# Reshaping a nanobody against a Magnetospirillum antitoxin-domain protein

The starting design is a 113-residue nanobody, numbered sequentially along its chain. Its target is an antitoxin Xre/MbcA/ParS-like toxin-binding domain-containing protein from Magnetospirillum. All structures and outcomes here are computed, so real binding may differ.

Target sequence: MFKTQEDMTRGIAAAFAILDRWRLSQAEINGVLGFPFGTQIAEWRRGELSSMPSDVVRRFGYVVAIYRVIQKLPTGIDWLRQPIPDLDNQSPLVRMASGDVEDLRIVRDRFERILKRQQA

Starting nanobody: DVQLVESGGGLVQPGGSLRLSCAASESNLRFYAMAWYRQGPGEQRELVAVISKSGSAEYADSVKGRFTISRDNAKNMVYLLMSNLRPEDTAVYYCNRYVPPPWGQGTQVTVSS

Predicted starting complex, target first:
Amino acid sequence: MFKTQEDMTRGIAAAFAILDRWRLSQAEINGVLGFPFGTQIAEWRRGELSSMPSDVVRRFGYVVAIYRVIQKLPTGIDWLRQPIPDLDNQSPLVRMASGDVEDLRIVRDRFERILKRQQA
Amino acid sequence: DVQLVESGGGLVQPGGSLRLSCAASESNLRFYAMAWYRQGPGEQRELVAVISKSGSAEYADSVKGRFTISRDNAKNMVYLLMSNLRPEDTAVYYCNRYVPPPWGQGTQVTVSS
Repeated sequence: MFKTQEDMTRGIAAAFAILDRWRLSQAEINGVLGFPFGTQIAEWRRGELSSMPSDVVRRFGYVVAIYRVIQKLPTGIDWLRQPIPDLDNQSPLVRMASGDVEDLRIVRDRFERILKRQQA
Repeated sequence: DVQLVESGGGLVQPGGSLRLSCAASESNLRFYAMAWYRQGPGEQRELVAVISKSGSAEYADSVKGRFTISRDNAKNMVYLLMSNLRPEDTAVYYCNRYVPPPWGQGTQVTVSS
């Protein structure tokens, strides 16, 4: 979690860099962030955070956590677009873009389990 | 190979109401965020409303307070209830999975006196 306004600003910038590194479409980014309308994403990218809902802060936290896990997996980024039976045959990215923050947690937990099996 | 079938459009007077319906033949809609889009004559397609997998909805400012997106996962259906319709709501309306979207044929809504 972010502890200061400066830490929050840096964490959010890092999360957007991750989303861009994953080559998400704008629709995919919007779904991950809970369907912001209008100029909110552009505002947040500029560091204008006063109107940001608290669930969006949690969503950014999950994005960073997912990134950290998949960086430890072989061919990590490729996992995001591969359908997984345990996710109703959805890819992790389709699941993450459901609009529900709980699905971000589910994807993070799935990748953590995959990582633990490979380390065992 | 997902086909989305929109229905319920038609001619309506200003101030009137319509309910649009969306069904899929080969995909279970309950696993996806779903959206309605519209495209008026000579205009770009615009997002009108979106509903998350669990039922949380967001709307474009132009329709907020007048339109309601909903879903019935047991029936594999998504709806758009349009109230207090205005001539500027005249468009072809499309239902789509928000990510990833296969586009259907749409349903025409015309609002004229």

The nanobody's CDR1 loop lies against target Asp88, Gln90, Val94 and Ser98. In CDR2, Ser52 and Ser54 hydrogen-bond to target Asp100, and Lys53 forms a salt bridge with target Asp103. Binder Ala33, Leu47, Val50, Glu58 and Ala60 gather around target Phe35 and Phe37, while CDR3 reaches the target helix bearing Ala27, Glu28 and Asn30.

## 1. Y32H + A33H

Q: Does Y32H + A33H strengthen or weaken the predicted complex?

A: It weakens it greatly. In CDR1, Tyr32 rests on target Val94, and Ala33 fits against target Phe35 and Ser98. Polar histidine rings may suit these spots poorly, but the design cannot be placed reliably, so the cause is uncertain. The start remains the running best.

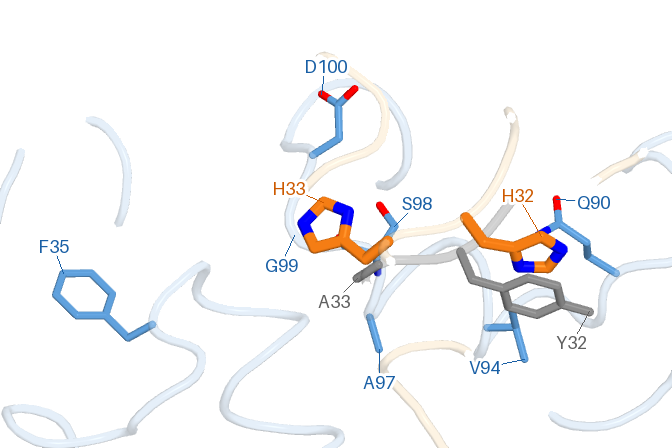
A33H and Y32H near target Phe35, Val94 and Ser98, with old side chains gray, new ones orange and target residues blue. These views use one predicted model apiece and draw its polar contacts as dashes; a bond that most other predictions lack is treated as absent in the text.

## 2. Y32D + A33D + K53R + Y59K

Q: Will Y32D + A33D + K53R + Y59K let the binder engage the target more strongly?

A: No, far less strongly by prediction, and no dependable pose emerges. The aspartates bring negative charge to largely nonpolar CDR1 contacts, a plausible cost. In CDR2, arginine preserves the charge of Lys53, and the original Tyr59 only grazes target Phe37.

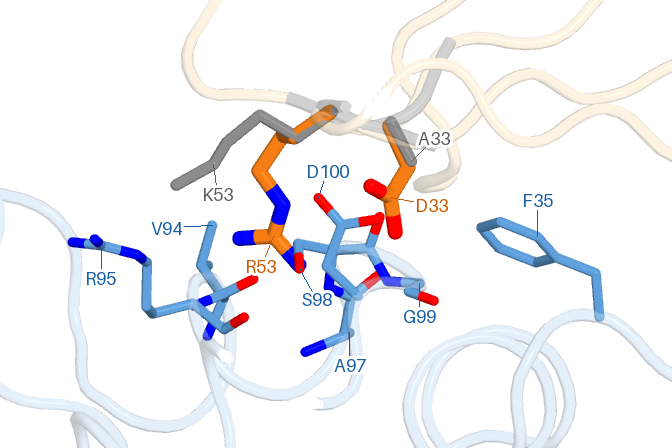
K53R and A33D, laid onto the earlier design's pose, near target Phe35, Arg95 and Ser98.

## 3. N28S + F31I + V99S + P100G

Q: Does N28S + F31I + V99S + P100G reduce predicted binding?

A: Yes, sharply. Ile31 touches target Gln90 but lacks Phe31's backbone hydrogen bond to it and its contact with target Asp88. In CDR3, Ser99 gives up valine's hold on target Glu28 and Ala97. Binder positions 28 and 100 make no lasting contact before or after, though glycine may loosen CDR3.

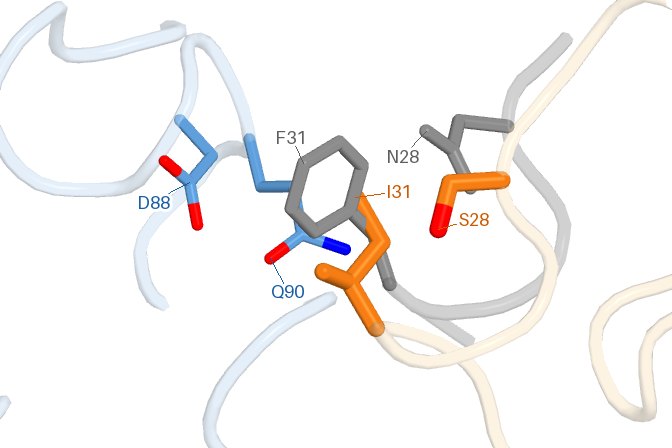
F31I and N28S, with target Asp88 and Gln90.

## 4. S54K + E58W

Q: Does S54K + E58W strengthen or weaken the modelled complex?

A: It weakens it. Trp58 keeps glutamate's contacts with target Phe35 and Phe37 and adds a hydrogen bond to the Phe35 backbone. Lys54, however, merely leans on target Asp100, where serine formed hydrogen bonds. That loss may outweigh the gain, although neither replacement is tested alone.

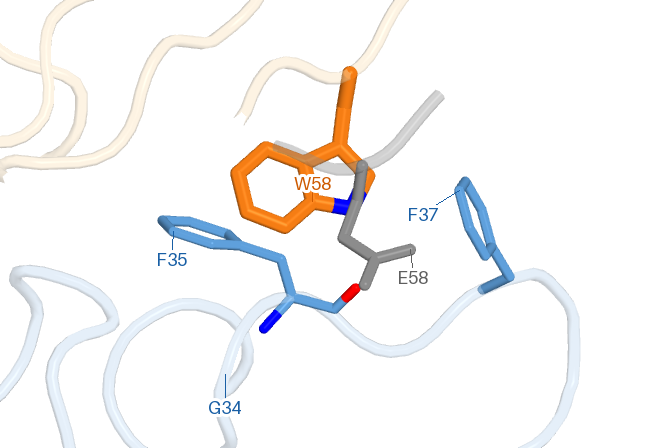
E58W beside target Gly34, Phe35 and Phe37.

## 5. A33L + K53N

Q: Will A33L + K53N let the binder engage the target more strongly?

A: No, predicted engagement is much weaker, with no trustworthy placement. Neutral Asn53 cannot form lysine's salt bridge with target Asp103, and branched Leu33 may fit awkwardly beside target Phe35. The start is still the running best.

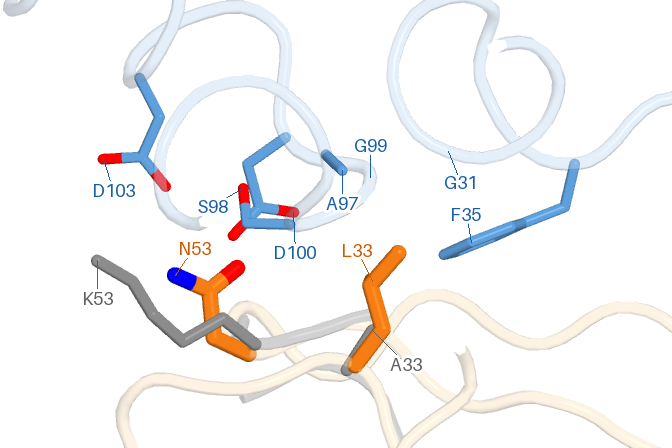
A33L and K53N, laid onto the earlier design's pose, near target Phe35, Ser98 and Asp103.

## 6. F31L + P100Q

Q: Does F31L + P100Q reduce predicted binding?

A: No, it increases it. Leu31 retains the contact with target Asp88 and the backbone hydrogen bond to target Gln90, so an aromatic ring seems unnecessary here. Gln100 reaches target Val94, which proline did not. Binder Tyr32 also meets target Gln90, and Tyr98 gains a hydrogen bond to the target's Ala27 backbone. Both replacements carry forward as the running best.

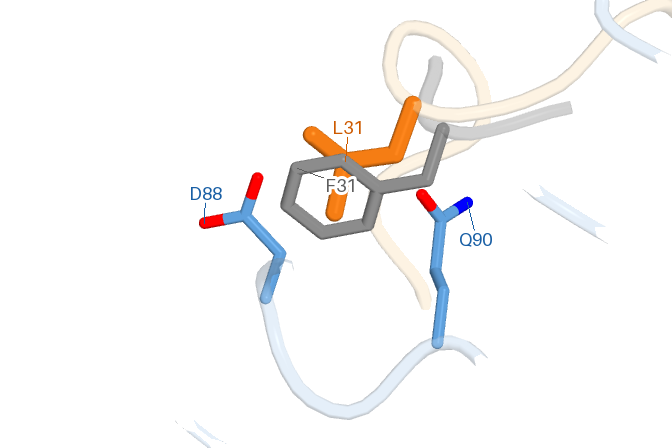
F31L next to target Asp88 and Gln90.

## 7. Y32F + S54L + Y59L + Y98R

Q: Does Y32F + S54L + Y59L + Y98R strengthen or weaken the predicted complex?

A: It weakens it severely, leaving the pose unresolved. Leu54 has no hydroxyl to offer target Asp100, and Arg98 removes the ring lying against target Ala27 and Phe35. Either could matter more than the hydroxyl lost at binder position 32 or the change at peripheral position 59.

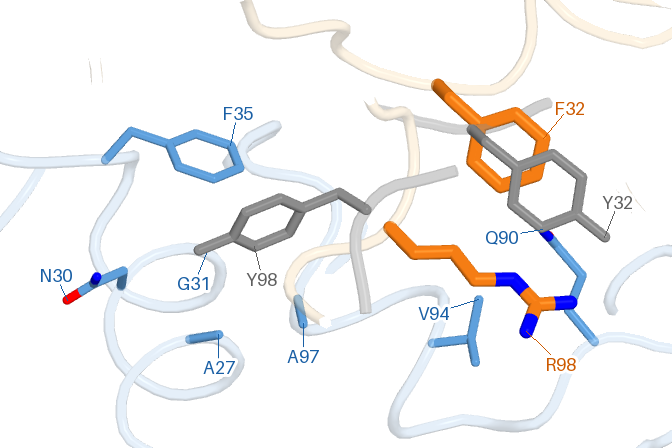
Y98R and Y32F near target Ala27, Phe35, Gln90 and Val94.

## 8. A33M

Q: Will A33M let the binder engage the target more strongly?

A: Yes, more strongly in the prediction. Met33 contacts target Pro36 in place of Phe35, stays against target Ser98 and adds a backbone hydrogen bond with it. Binder Leu47 and Val50 also meet Pro36, although Ser52 loses its hydrogen bond to target Asp100. The flexible, nonpolar side chain appears to support a different fit with this target loop. Met33 joins the running best.

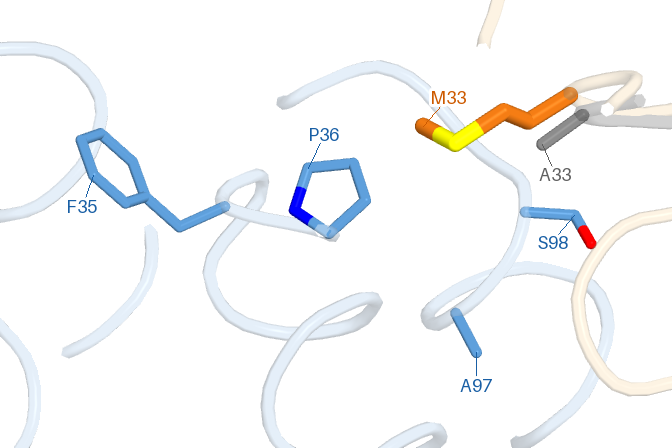
A33M among target Phe35, Pro36, Ala97 and Ser98.

## 9. L31T + Y98D

Q: Does L31T + Y98D reduce predicted binding?

A: Yes, greatly, and the binder's position becomes uncertain. Tyr98 in the running best covers target Ala27, Gly31 and Pro36 and hydrogen-bonds to the target backbone. A short, charged aspartate is unlikely to do the same. Thr31 also offers less nonpolar surface than leucine beside target Asp88.

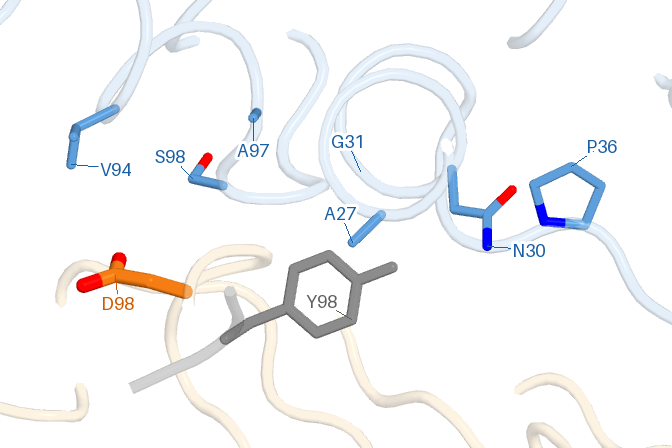
Y98D near target Ala27, Asn30, Gly31 and Pro36.

## 10. R30S + M33A + V99P + Q100S

Q: Does R30S + M33A + V99P + Q100S strengthen or weaken the modelled complex?

A: It strengthens it. Pro99 keeps valine's contacts with target Ala27 and Glu28, adds target Ala97 and may stiffen CDR3. With Ala33 back, the binder again meets target Phe35, and Ser52 regains its hydrogen bond to target Asp100. Ser100 lets go of target Val94, while binder position 30 stays out of steady contact. No single replacement can take the credit, and all four enter the running best.

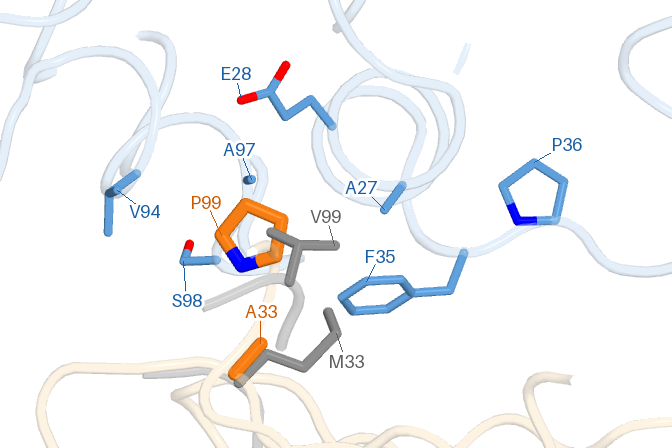
V99P and M33A, with target Ala27, Glu28, Phe35, Ala97 and Ser98.

## 11. Y32R + S52I + K53N + P99H

Q: Will Y32R + S52I + K53N + P99H let the binder engage the target more strongly?

A: No, the model expects far weaker engagement and finds no convincing pose. Ile52 removes the hydroxyl facing target Asp100, and Asn53 the charge facing target Asp103. Arg32 and His99 alter the surfaces meeting target Val94 and Ala97. These effects cannot be separated.

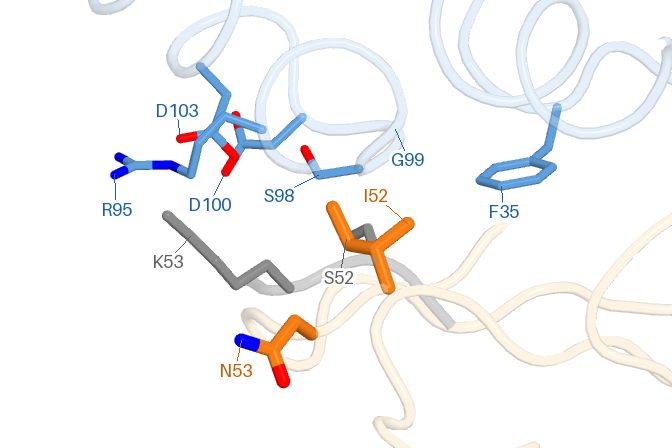
S52I and K53N near target Ser98, Gly99, Asp100 and Asp103.

## 12. L31N + Y32L + S54L + P99V

Q: Does L31N + Y32L + S54L + P99V reduce predicted binding?

A: Yes, by a wide margin. Asn31 leaves target Asp88 and Gln90 for Arg95, Leu54 touches target Asp100 without hydrogen bonding, and Val99 misses target Ala97. Leu32 preserves tyrosine's contacts, but binder Leu47 and Val50 lose target Phe37. A new salt bridge from Lys53 to target Asp100 apparently cannot compensate.

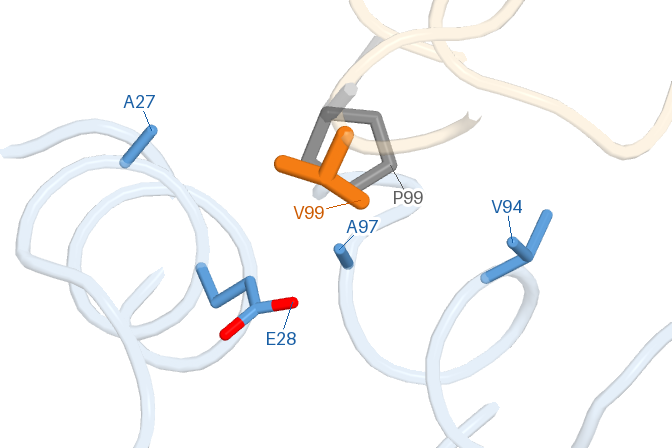
P99V beside target Ala27, Glu28, Val94 and Ala97.

## 13. S52F + Y98R

Q: Does S52F + Y98R strengthen or weaken the predicted complex?

A: It weakens it heavily, and no reliable arrangement is found. Phenylalanine probably crowds the spot where Ser52 sits against target Gly99 and bonds to Asp100. Arg98 again displaces a tyrosine that combines ring contacts with hydrogen bonds to target Ala27 and Asn30.

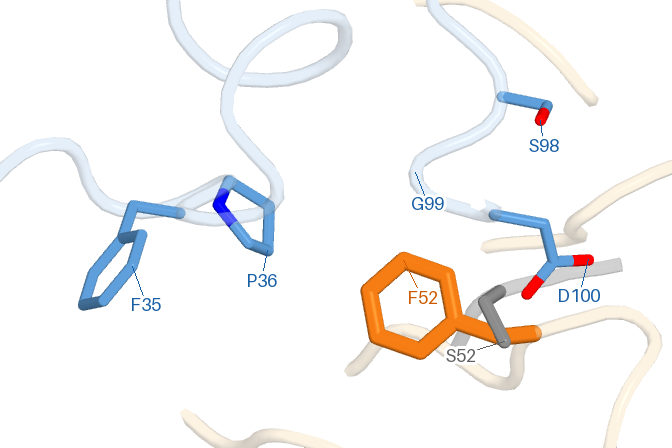
S52F near target Phe35, Gly99 and Asp100.

## 14. L31V + S52D

Q: Will L31V + S52D let the binder engage the target more strongly?

A: No, less strongly by prediction. Val31 maintains the links to target Asp88 and Gln90. Asp52 touches target Phe35 and Gly99, but the hydrogen bonds from binder positions 52 and 54 to target Asp100 disappear. Repulsion between the aspartates is a likely explanation.

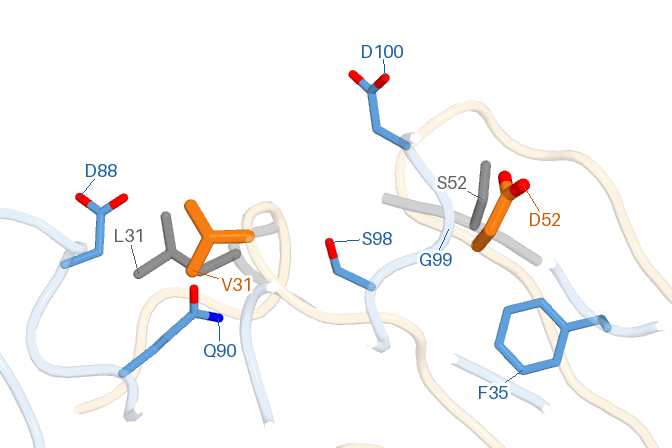
S52D and L31V, with target Asp88, Gln90, Gly99 and Asp100.

## 15. A33K

Q: Does A33K reduce predicted binding?

A: Yes, it does. Like methionine, Lys33 trades target Phe35 for Pro36 and gains backbone hydrogen bonding with target Ser98. Binder Val50 loses both target phenylalanines. Since methionine helped in an earlier background, length alone seems a poor explanation; a charge with no acidic partner may be the cost.

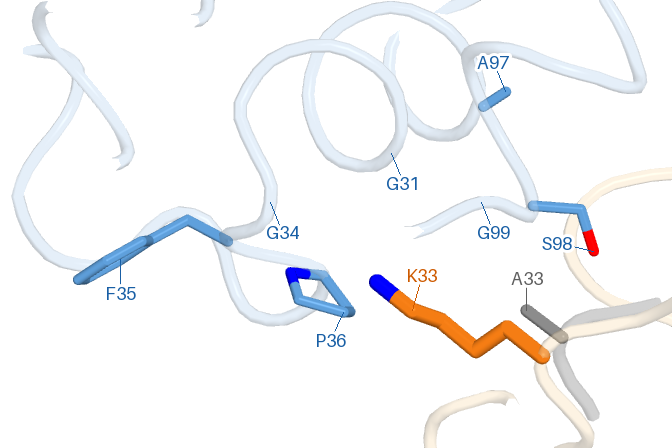
A33K among target Phe35, Pro36 and Ser98.

## 16. K53N

Q: Does K53N strengthen or weaken the modelled complex?

A: It weakens it. Asn53 keeps the backbone bond with target Ser98, but the salt bridge to target Asp103 becomes an ordinary hydrogen bond. Binder Ser52 and Ser54 also lose hydrogen bonds to target Asp100. Lysine's positive charge therefore seems worthwhile, even with the like-charged target Arg95 nearby.

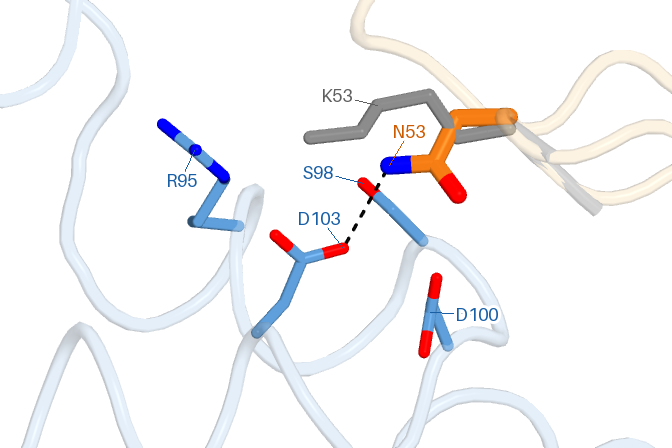
K53N with target Arg95, Ser98, Asp100 and Asp103.

## 17. V50L

Q: Will V50L let the binder engage the target more strongly?

A: No, predicted engagement drops. Val50 nestles against target Phe35 and Phe37, whereas Leu50 meets only target Pro36. Binder Ala33 loses Phe35 too, and hydrogen bonding to target Asp100 thins. One extra carbon appears enough to disturb the fit.

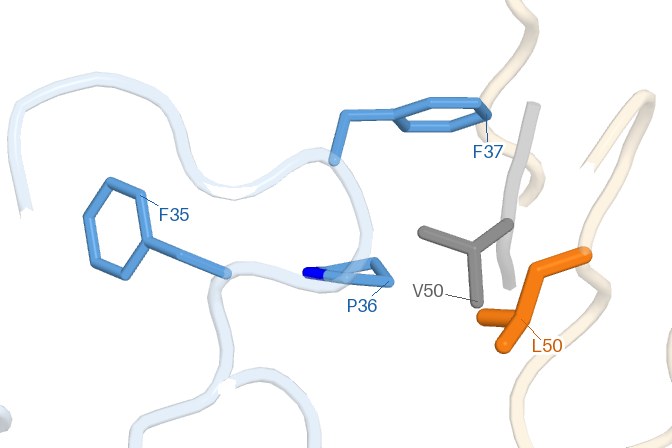
V50L beside target Phe35, Pro36 and Phe37.

## What the target wants

The best overall is design 10, which carries R30S + F31L + V99P + P100S relative to the start. It has a confidently modelled interface and is predicted to bind far better than the starting nanobody.

Final nanobody: DVQLVESGGGLVQPGGSLRLSCAASESNLSLYAMAWYRQGPGEQRELVAVISKSGSAEYADSVKGRFTISRDNAKNMVYLLMSNLRPEDTAVYYCNRYPSPPWGQGTQVTVSS

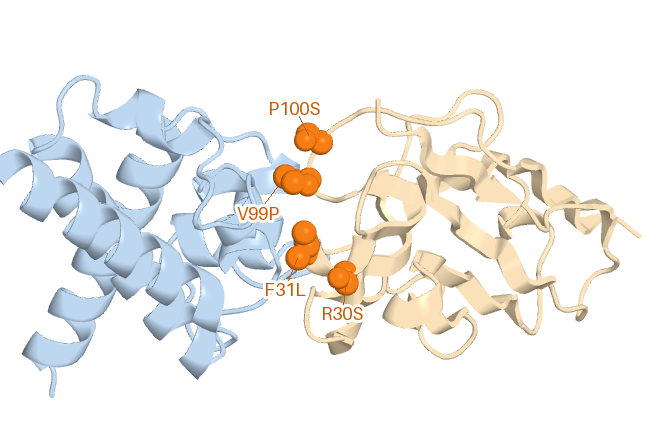
The final complex, with the target pale blue, the binder pale orange and side chains that differ from the start as orange spheres.

In CDR2, the predictions favor small hydroxyl side chains at 52 and 54 for target Asp100, lysine at 53 for target Asp103, and compact valine at 50 against target Phe35 and Phe37. Binder Leu47, Glu58 and Ala60 complete that patch.

In CDR1, they favor leucine at 31 and tyrosine at 32 along target Asp88, Gln90 and Val94. Position 33 suits alanine or flexible, uncharged methionine. In CDR3, they favor tyrosine at 98 and proline at 99 against the target helix around Ala27. Support for positions 31, 32, 98 and 99 comes only from combined replacements.

The predictions argue against charge at binder position 33, a longer side chain at 50, bulky or acidic residues at 52, and giving up Lys53, Ser54 or Tyr98.